# Mutating a nanobody against the bacterial FAD assembly factor SdhE

The nanobody covered a largely helical surface of SdhE and an adjoining loop, where hydrophobic side chains lay among charged and polar ones. All structures and binding outcomes below were predicted from modelled complexes, and none was measured.

Target sequence: MRADRAKVLWRCRRGIRELDSVLRPFAEDCYDELSPLEKTRLQTLLGCQDTQILDWVLGREIPDEEGLQSLVDSIIRYSQKSRLTGMV

Starting nanobody: EVQLVESGGGVVQPGGSLRLSCAASGFAFSKYIMYWYRQAAGIERELIARILPNGRAYYVDSVKGRFTISRDNSENTMYLQMNSLRAEDTGLYYCAKVGIDRDGFVFYIWGQGTLVTVSS

Modelled complex:
Amino acid sequence: MRADRAKVLWRCRRGIRELDSVLRPFAEDCYDELSPLEKTRLQTLLGCQDTQILDWVLGREIPDEEGLQSLVDSIIRYSQKSRLTGMV
Amino acid sequence: EVQLVESGGGVVQPGGSLRLSCAASGFAFSKYIMYWYRQAAGIERELIARILPNGRAYYVDSVKGRFTISRDNSENTMYLQMNSLRAEDTGLYYCAKVGIDRDGFVFYIWGQGTLVTVSS
Repeated sequence: MRADRAKVLWRCRRGIRELDSVLRPFAEDCYDELSPLEKTRLQTLLGCQDTQILDWVLGREIPDEEGLQSLVDSIIRYSQKSRLTGMV
Repeated sequence: EVQLVESGGGVVQPGGSLRLSCAASGFAFSKYIMYWYRQAAGIERELIARILPNGRAYYVDSVKGRFTISRDNSENTMYLQMNSLRAEDTGLYYCAKVGIDRDGFVFYIWGQGTLVTVSS
């Protein structure tokens, strides 16, 4: 068991439907395959306020940091990719 | 209903120019980041540019200096001016915005795409 993975998954429980719907699947399915830098970026993202993360994932704002911009794009793309694969 | 309709694609020679349009409806266009993606044969769609509600633009390195994204919030339309086109720019160009379904799932909403072919 990886302690960092368990902590990340716990921190993805924001109690906001929109955030939980994009953050939890990404962390559950993708975290172990992320590079150490990307894992650090995800932990940084999870430390931000819910309203700020929400603005990012709903396409109203972008993070100033390019690495976080990349991560947010990946999170949204994973949600869409998962939905497209699940559509029959 | 959210709709995005791209137009302006066509066949051009290398070094040529094209201007793409994305007509948007069914949402508060002025409040959302808008995106241009492109898809070459055999490759997943790739982001090329995005534009914030206030008009601030971001580009990937391969198009910086050649492409200009813009928006007209009063007309609910986004544009992509493409100059100095290269063969590698050939592909299907999509506009996009972030959407959310009734269950709270977040995803990109896409238009149908407009084809750009750069050939001599």

Numbering is sequential along each chain, without an antibody scheme. Target residues are marked as such, and all others belong to the nanobody.

Initially, CDR1 and CDR2 met the loop at target G59 to I62, while CDR3 reached across the helices bearing target R17 to V22 and D73 to R83. Framework E44 formed a salt bridge with target K81. Each step began from the best design so far, and only improvements were carried forward.

## Step 1

Introducing V98F, D103Q and F105H into CDR3 lowered predicted binding. V98 had rested against target L58 and G59, and F105 against target S21 and R83, while D103 only grazed target R17. Crowding by F98 was plausible, but the variant could not be placed reliably.

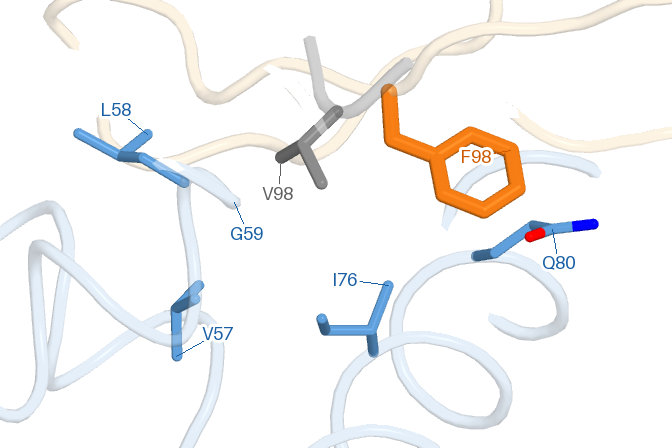
V98F near target L58, G59 and I76, with the old side chain gray, the new one orange and target residues blue. Only one of the repeated predictions is pictured each time, with dashes for its possible hydrogen bonds; only those that persist from model to model count as bonds in the text.

## Step 2

With K31E and Y32W in CDR1 and R102E in CDR3, the nanobody was predicted to bind much as before. K31 and Y32 had only skimmed target L58 to R60, and R102 had hydrogen-bonded to target R17 through its backbone. These side chains probably mattered little, although the new geometry was uncertain.

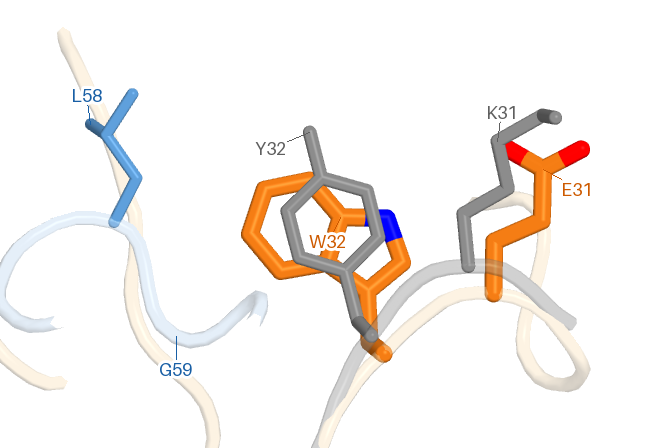
Y32W and K31E beside target L58 and G59.

## Step 3

Y58G in CDR2 likely left complex formation unaffected. Removing the ring ended its contact with target I62, while R50 gained packing against target Q69, suggesting that the tyrosine was dispensable here.

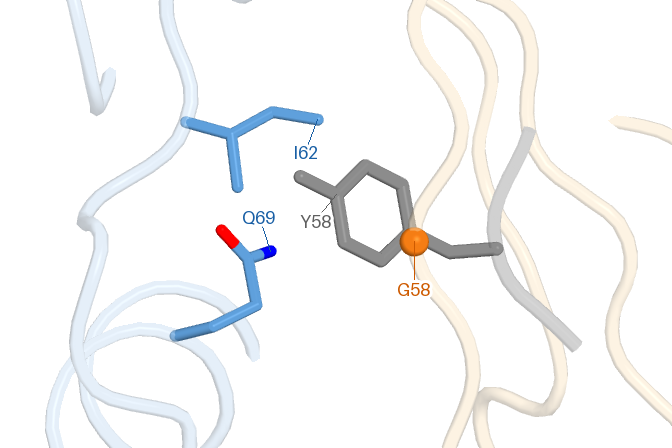
Y58G with target I62 and Q69.

## Step 4

Introducing K31V and Y32H left predicted binding intact. No dependable arrangement emerged, but tolerance of a second, chemically different pair fitted the place of these CDR1 residues at the interface rim.

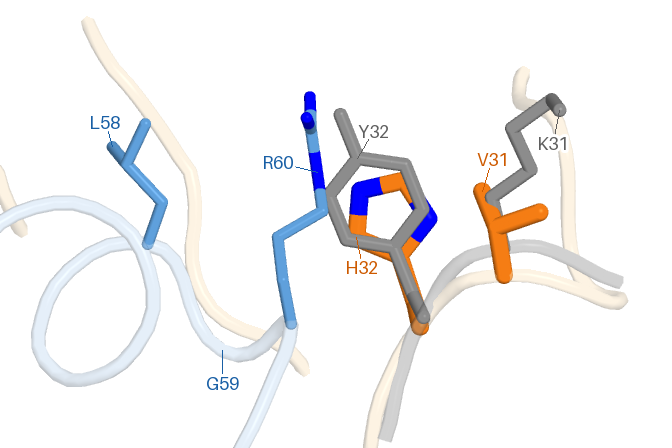
Y32H and K31V near target L58, G59 and R60.

## Step 5

With I33E, R102S and Y108F, the nanobody became a weaker predicted binder. In CDR1, I33 had lain along target G59 to E61, so a glutamate might have been repelled by target E61. In CDR3, Y108F removed the hydroxyl that had bonded to target D73. The new complex was too uncertain to support either explanation.

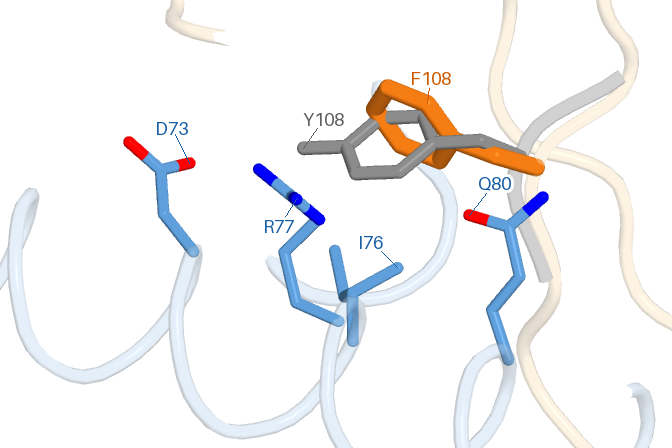
Y108F overlaid on the earlier pose, with target D73, I76, R77 and Q80.

## Step 6

D101E and V106L in CDR3 likely disfavored complex formation. D101 had formed a salt bridge with target R83, and V106 had sat against target V22. Both mutations lengthened a side chain while preserving its chemistry, hinting at limited room, though their contacts could not be established.

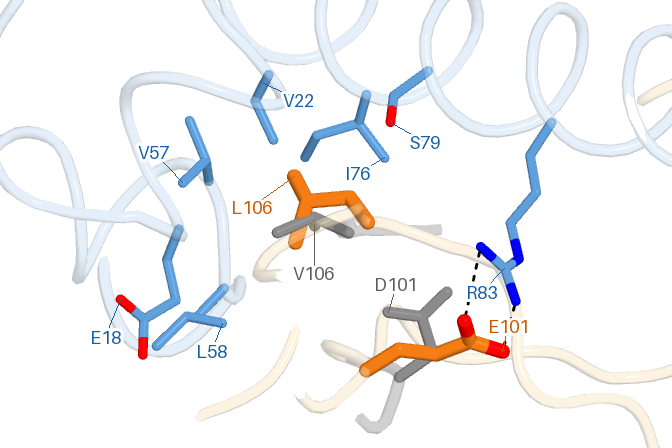
V106L and D101E among target V22, I76, S79 and R83.

## Step 7

Introducing D103S left computed binding about the same. Serine, like aspartate, merely brushed target R17, so the negative charge at this CDR3 position appeared unnecessary.

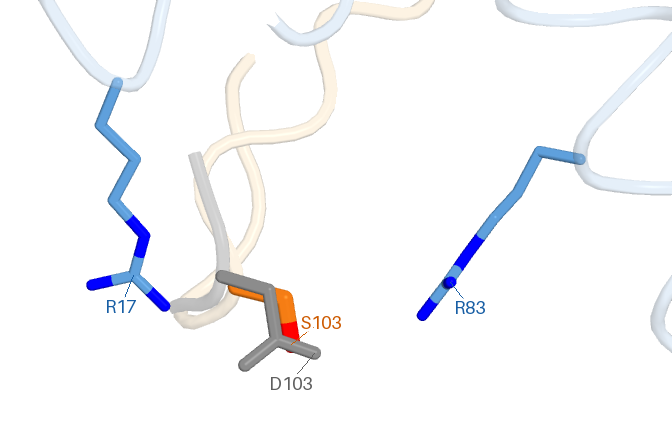
D103S with target R17 and R83.

## Step 8

With I33W, F105T and Y108F, the nanobody was expected to bind more weakly. The mutations added bulk beside the target loop, removed a ring from against target R83 and deleted the hydroxyl facing target D73. Without a trustworthy model, their effects could not be separated.

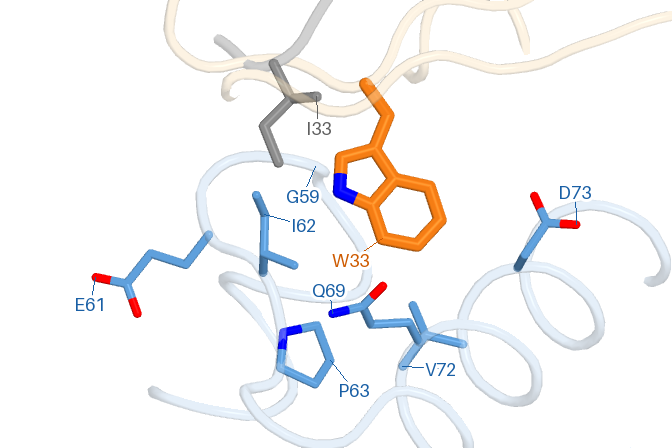
I33W near target G59, E61, I62 and Q69.

## Step 9

I33W, D101W and G104D likely hindered complex formation. W33 may have crowded the target loop, W101 could not keep the salt bridge to target R83, and aspartate may have strained the turn where the G104 backbone had bonded to target S21. The variant's placement remained doubtful.

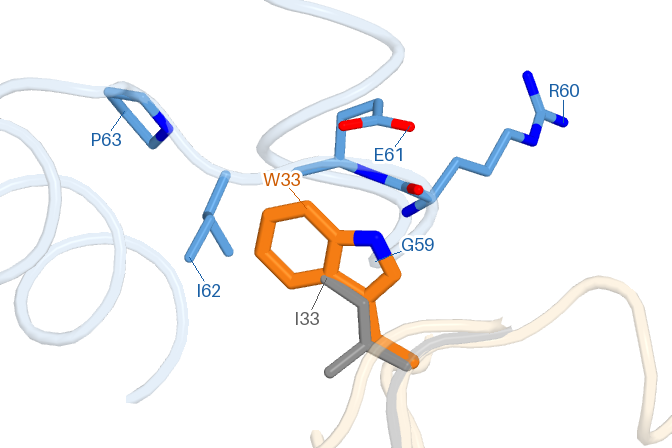
I33W overlaid on the earlier pose, along target G59 to P63.

## Step 10

Introducing L52Y, D103W and V106Y reduced predicted binding. L52 in CDR2 had touched target I62, and V106 had met target V22 while its backbone bonded to target S79. Large aromatics may not have fitted these sites, although no reliable structure showed this.

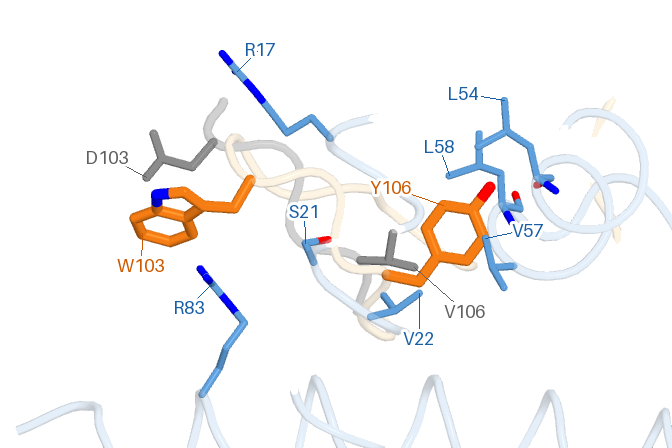
V106Y and D103W overlaid on the earlier pose, with target R17, V22, V57 and L58.

## Step 11

With K31Y and I33L, predicted binding stayed level with the best design so far, still the starting nanobody. K31 had been peripheral, and leucine preserved the size and hydrophobicity of I33 beside target G59. The new contacts were unresolved.

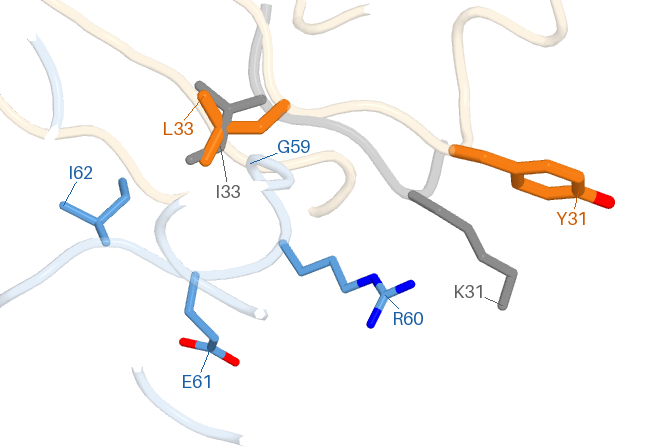
I33L and K31Y along target G59 to I62.

## Step 12

F107L in CDR3 likely favored complex formation, and it was kept. Leucine lay against target Q80 as phenylalanine had. Elsewhere, I33 gained contact with target I62, V98 with target I76 and I100 with target L58, while Y58 left target I62. The smaller side chain may have let neighbouring residues settle closer.

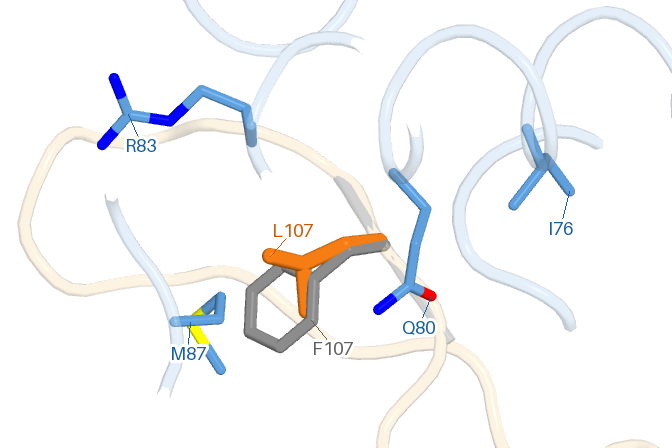
F107L with target I76, Q80 and R83.

## Step 13

Introducing Y35N (CDR1), R50L (CDR2) and L107H raised predicted binding, and all three were carried forward. R50 had hydrogen-bonded to target Q69 and paired with target D73, whereas L50 leaned on target I62 and Q69. N35 lacked the tyrosine's marginal contacts, and framework Y37 gained a hydrogen bond to target D73, perhaps compensating for the lost salt bridge. H107 stayed against target Q80, though some packing elsewhere was lost.

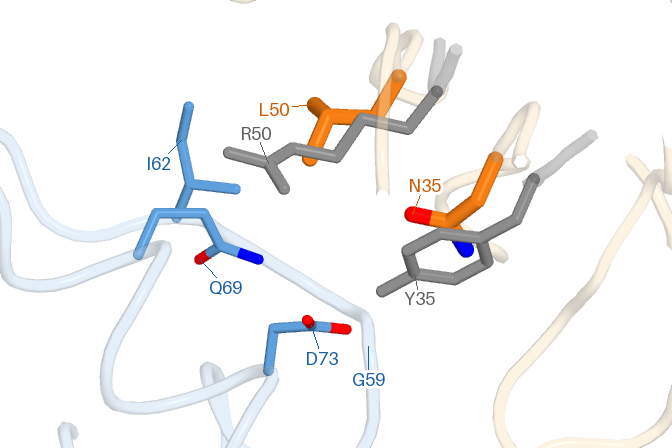
R50L and Y35N near target G59, I62, Q69 and D73.

## Step 14

With I100D, G104N and Y108H, the nanobody was predicted to bind more weakly, in a different orientation. D100 lost the contact with target L58, and N104 the backbone bond to target S21. H108 bonded to target Q80 but no longer reached target D73, I76 or R77. These polar replacements probably loosened the hold of CDR3 on the helices.

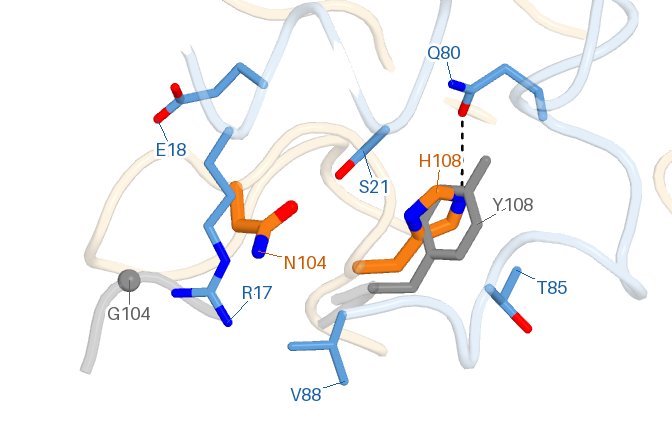
Y108H and G104N with target R17, E18, S21 and Q80, the old nanobody overlaid on the new pose.

## Step 15

I33V, L50R and H107F likely promoted complex formation, giving a new best design so far. V33 kept the backbone bond to target G59 and added contact with target I62, R50 regained its salt bridge to target D73, and F107 met target Q80. These two reversions left only I33V and Y35N differing from the start, so that pair together accounted for the predicted gain over it.

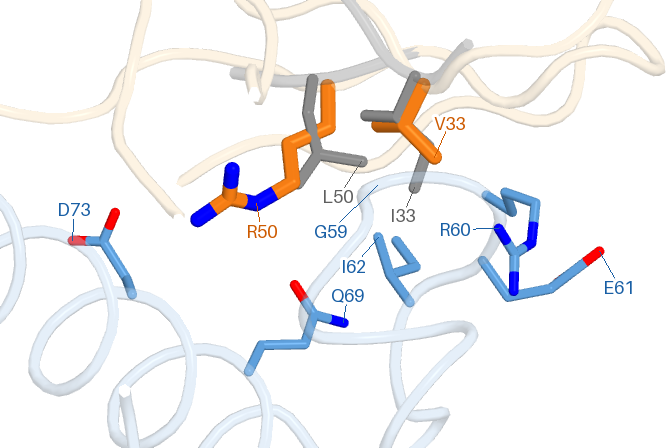
I33V and L50R with target G59, I62, Q69 and D73.

## Step 16

Introducing V33L alone lowered predicted binding. Leucine kept the backbone bond to target G59 but lost contact with target R60 and E61. Despite some new packing elsewhere, R50 also lost its salt bridge to target D73. The shorter, β-branched valine apparently fitted the loop better, and it was retained.

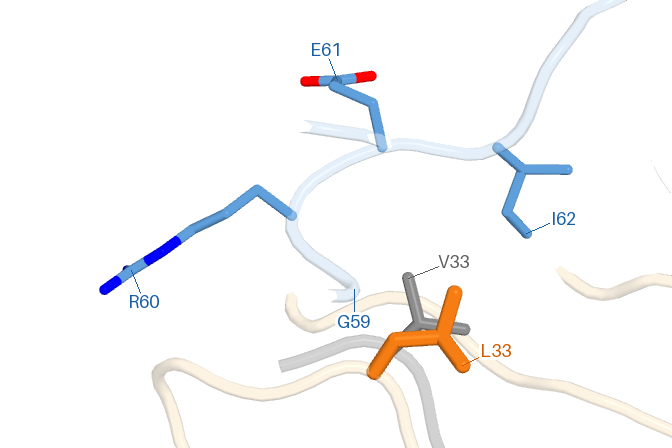
V33L along target G59 to I62.

## Step 17

With L52A and I100V, the nanobody became a stronger predicted binder, and both were kept. A52 still touched target I62, whereas V100 largely withdrew from target E18. R56 in CDR2 gained a salt bridge to target E61, and framework Y37 and L47 settled against target R77 and D73, respectively. Trimming may have allowed a closer approach, but neither mutation was tested alone.

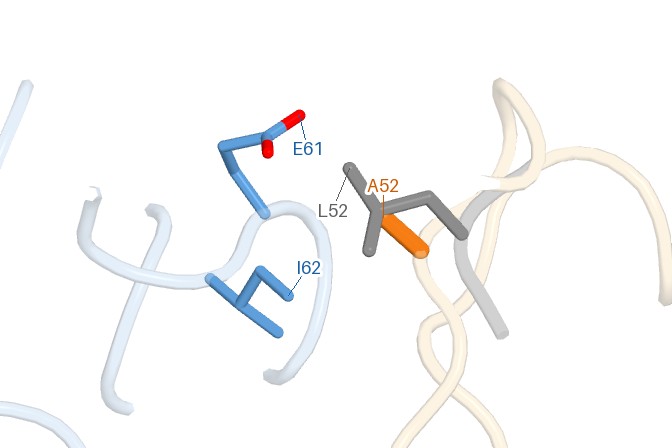
L52A beside target E61 and I62.

## Step 18

R56K, Y58V and Y108F likely disfavored complex formation. R56 had paired with target E61 and D64 and bonded to the backbone of target I62 and P63. Lysine, lacking arginine's broad array of donors, kept only the bridge to target D64. V58 exchanged contact with target E66 for target I62, and F108 kept its packing but lost the hydrogen bond to target D73. The lost polar contacts were a plausible cause.

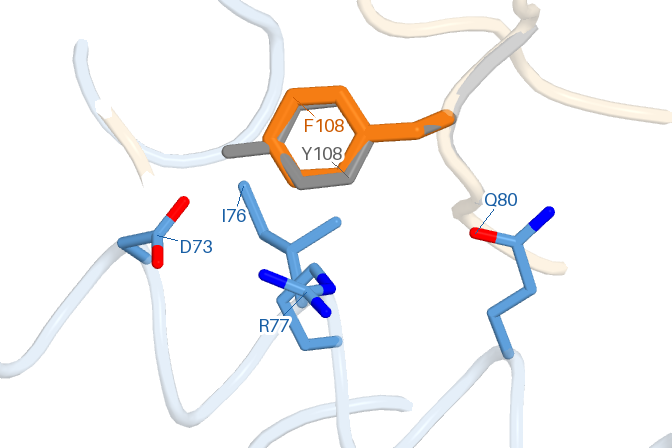
Y108F with target D73, I76, R77 and Q80.

## What the predictions favored

The best design overall came from step 17. It carried I33V, Y35N, L52A and I100V, had a confidently modelled interface, and was predicted to bind far better than the start.

Final nanobody: EVQLVESGGGVVQPGGSLRLSCAASGFAFSKYVMNWYRQAAGIERELIARIAPNGRAYYVDSVKGRFTISRDNSENTMYLQMNSLRAEDTGLYYCAKVGVDRDGFVFYIWGQGTLVTVSS

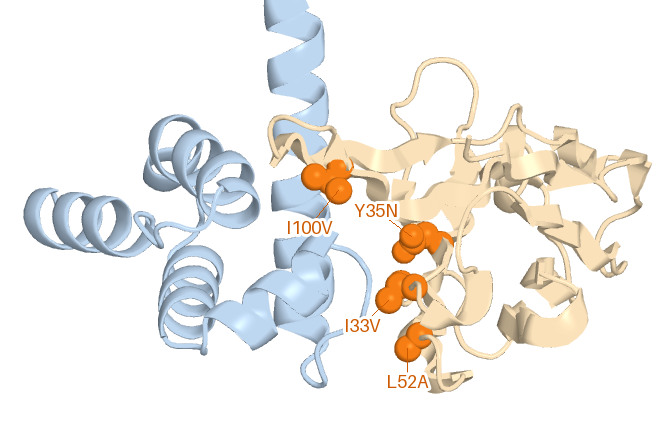
The whole final complex, with SdhE pale blue, the nanobody pale orange and side chains differing from the start as orange spheres.

Against the target loop, the predictions favored compact hydrophobic residues, V33 and probably A52. Nearby acids suited arginines, with R56 facing target E61 and D64, and R50 joining Y37 at target D73. Along the helices, they favored keeping V98 and V106 on hydrophobic patches, D101 and F105 at target R83, G104 beside target S21, and Y108 spanning target D73 to Q80, although these positions were only ever mutated in combination. Positions 31, 32 and 103 tolerated change, and position 107 accepted several side chains.

The changes to avoid were leucine in place of V33 and, less certainly, charge or bulk at 33, larger residues at 98 or 106, and loss of the R56 guanidinium or the Y108 hydroxyl.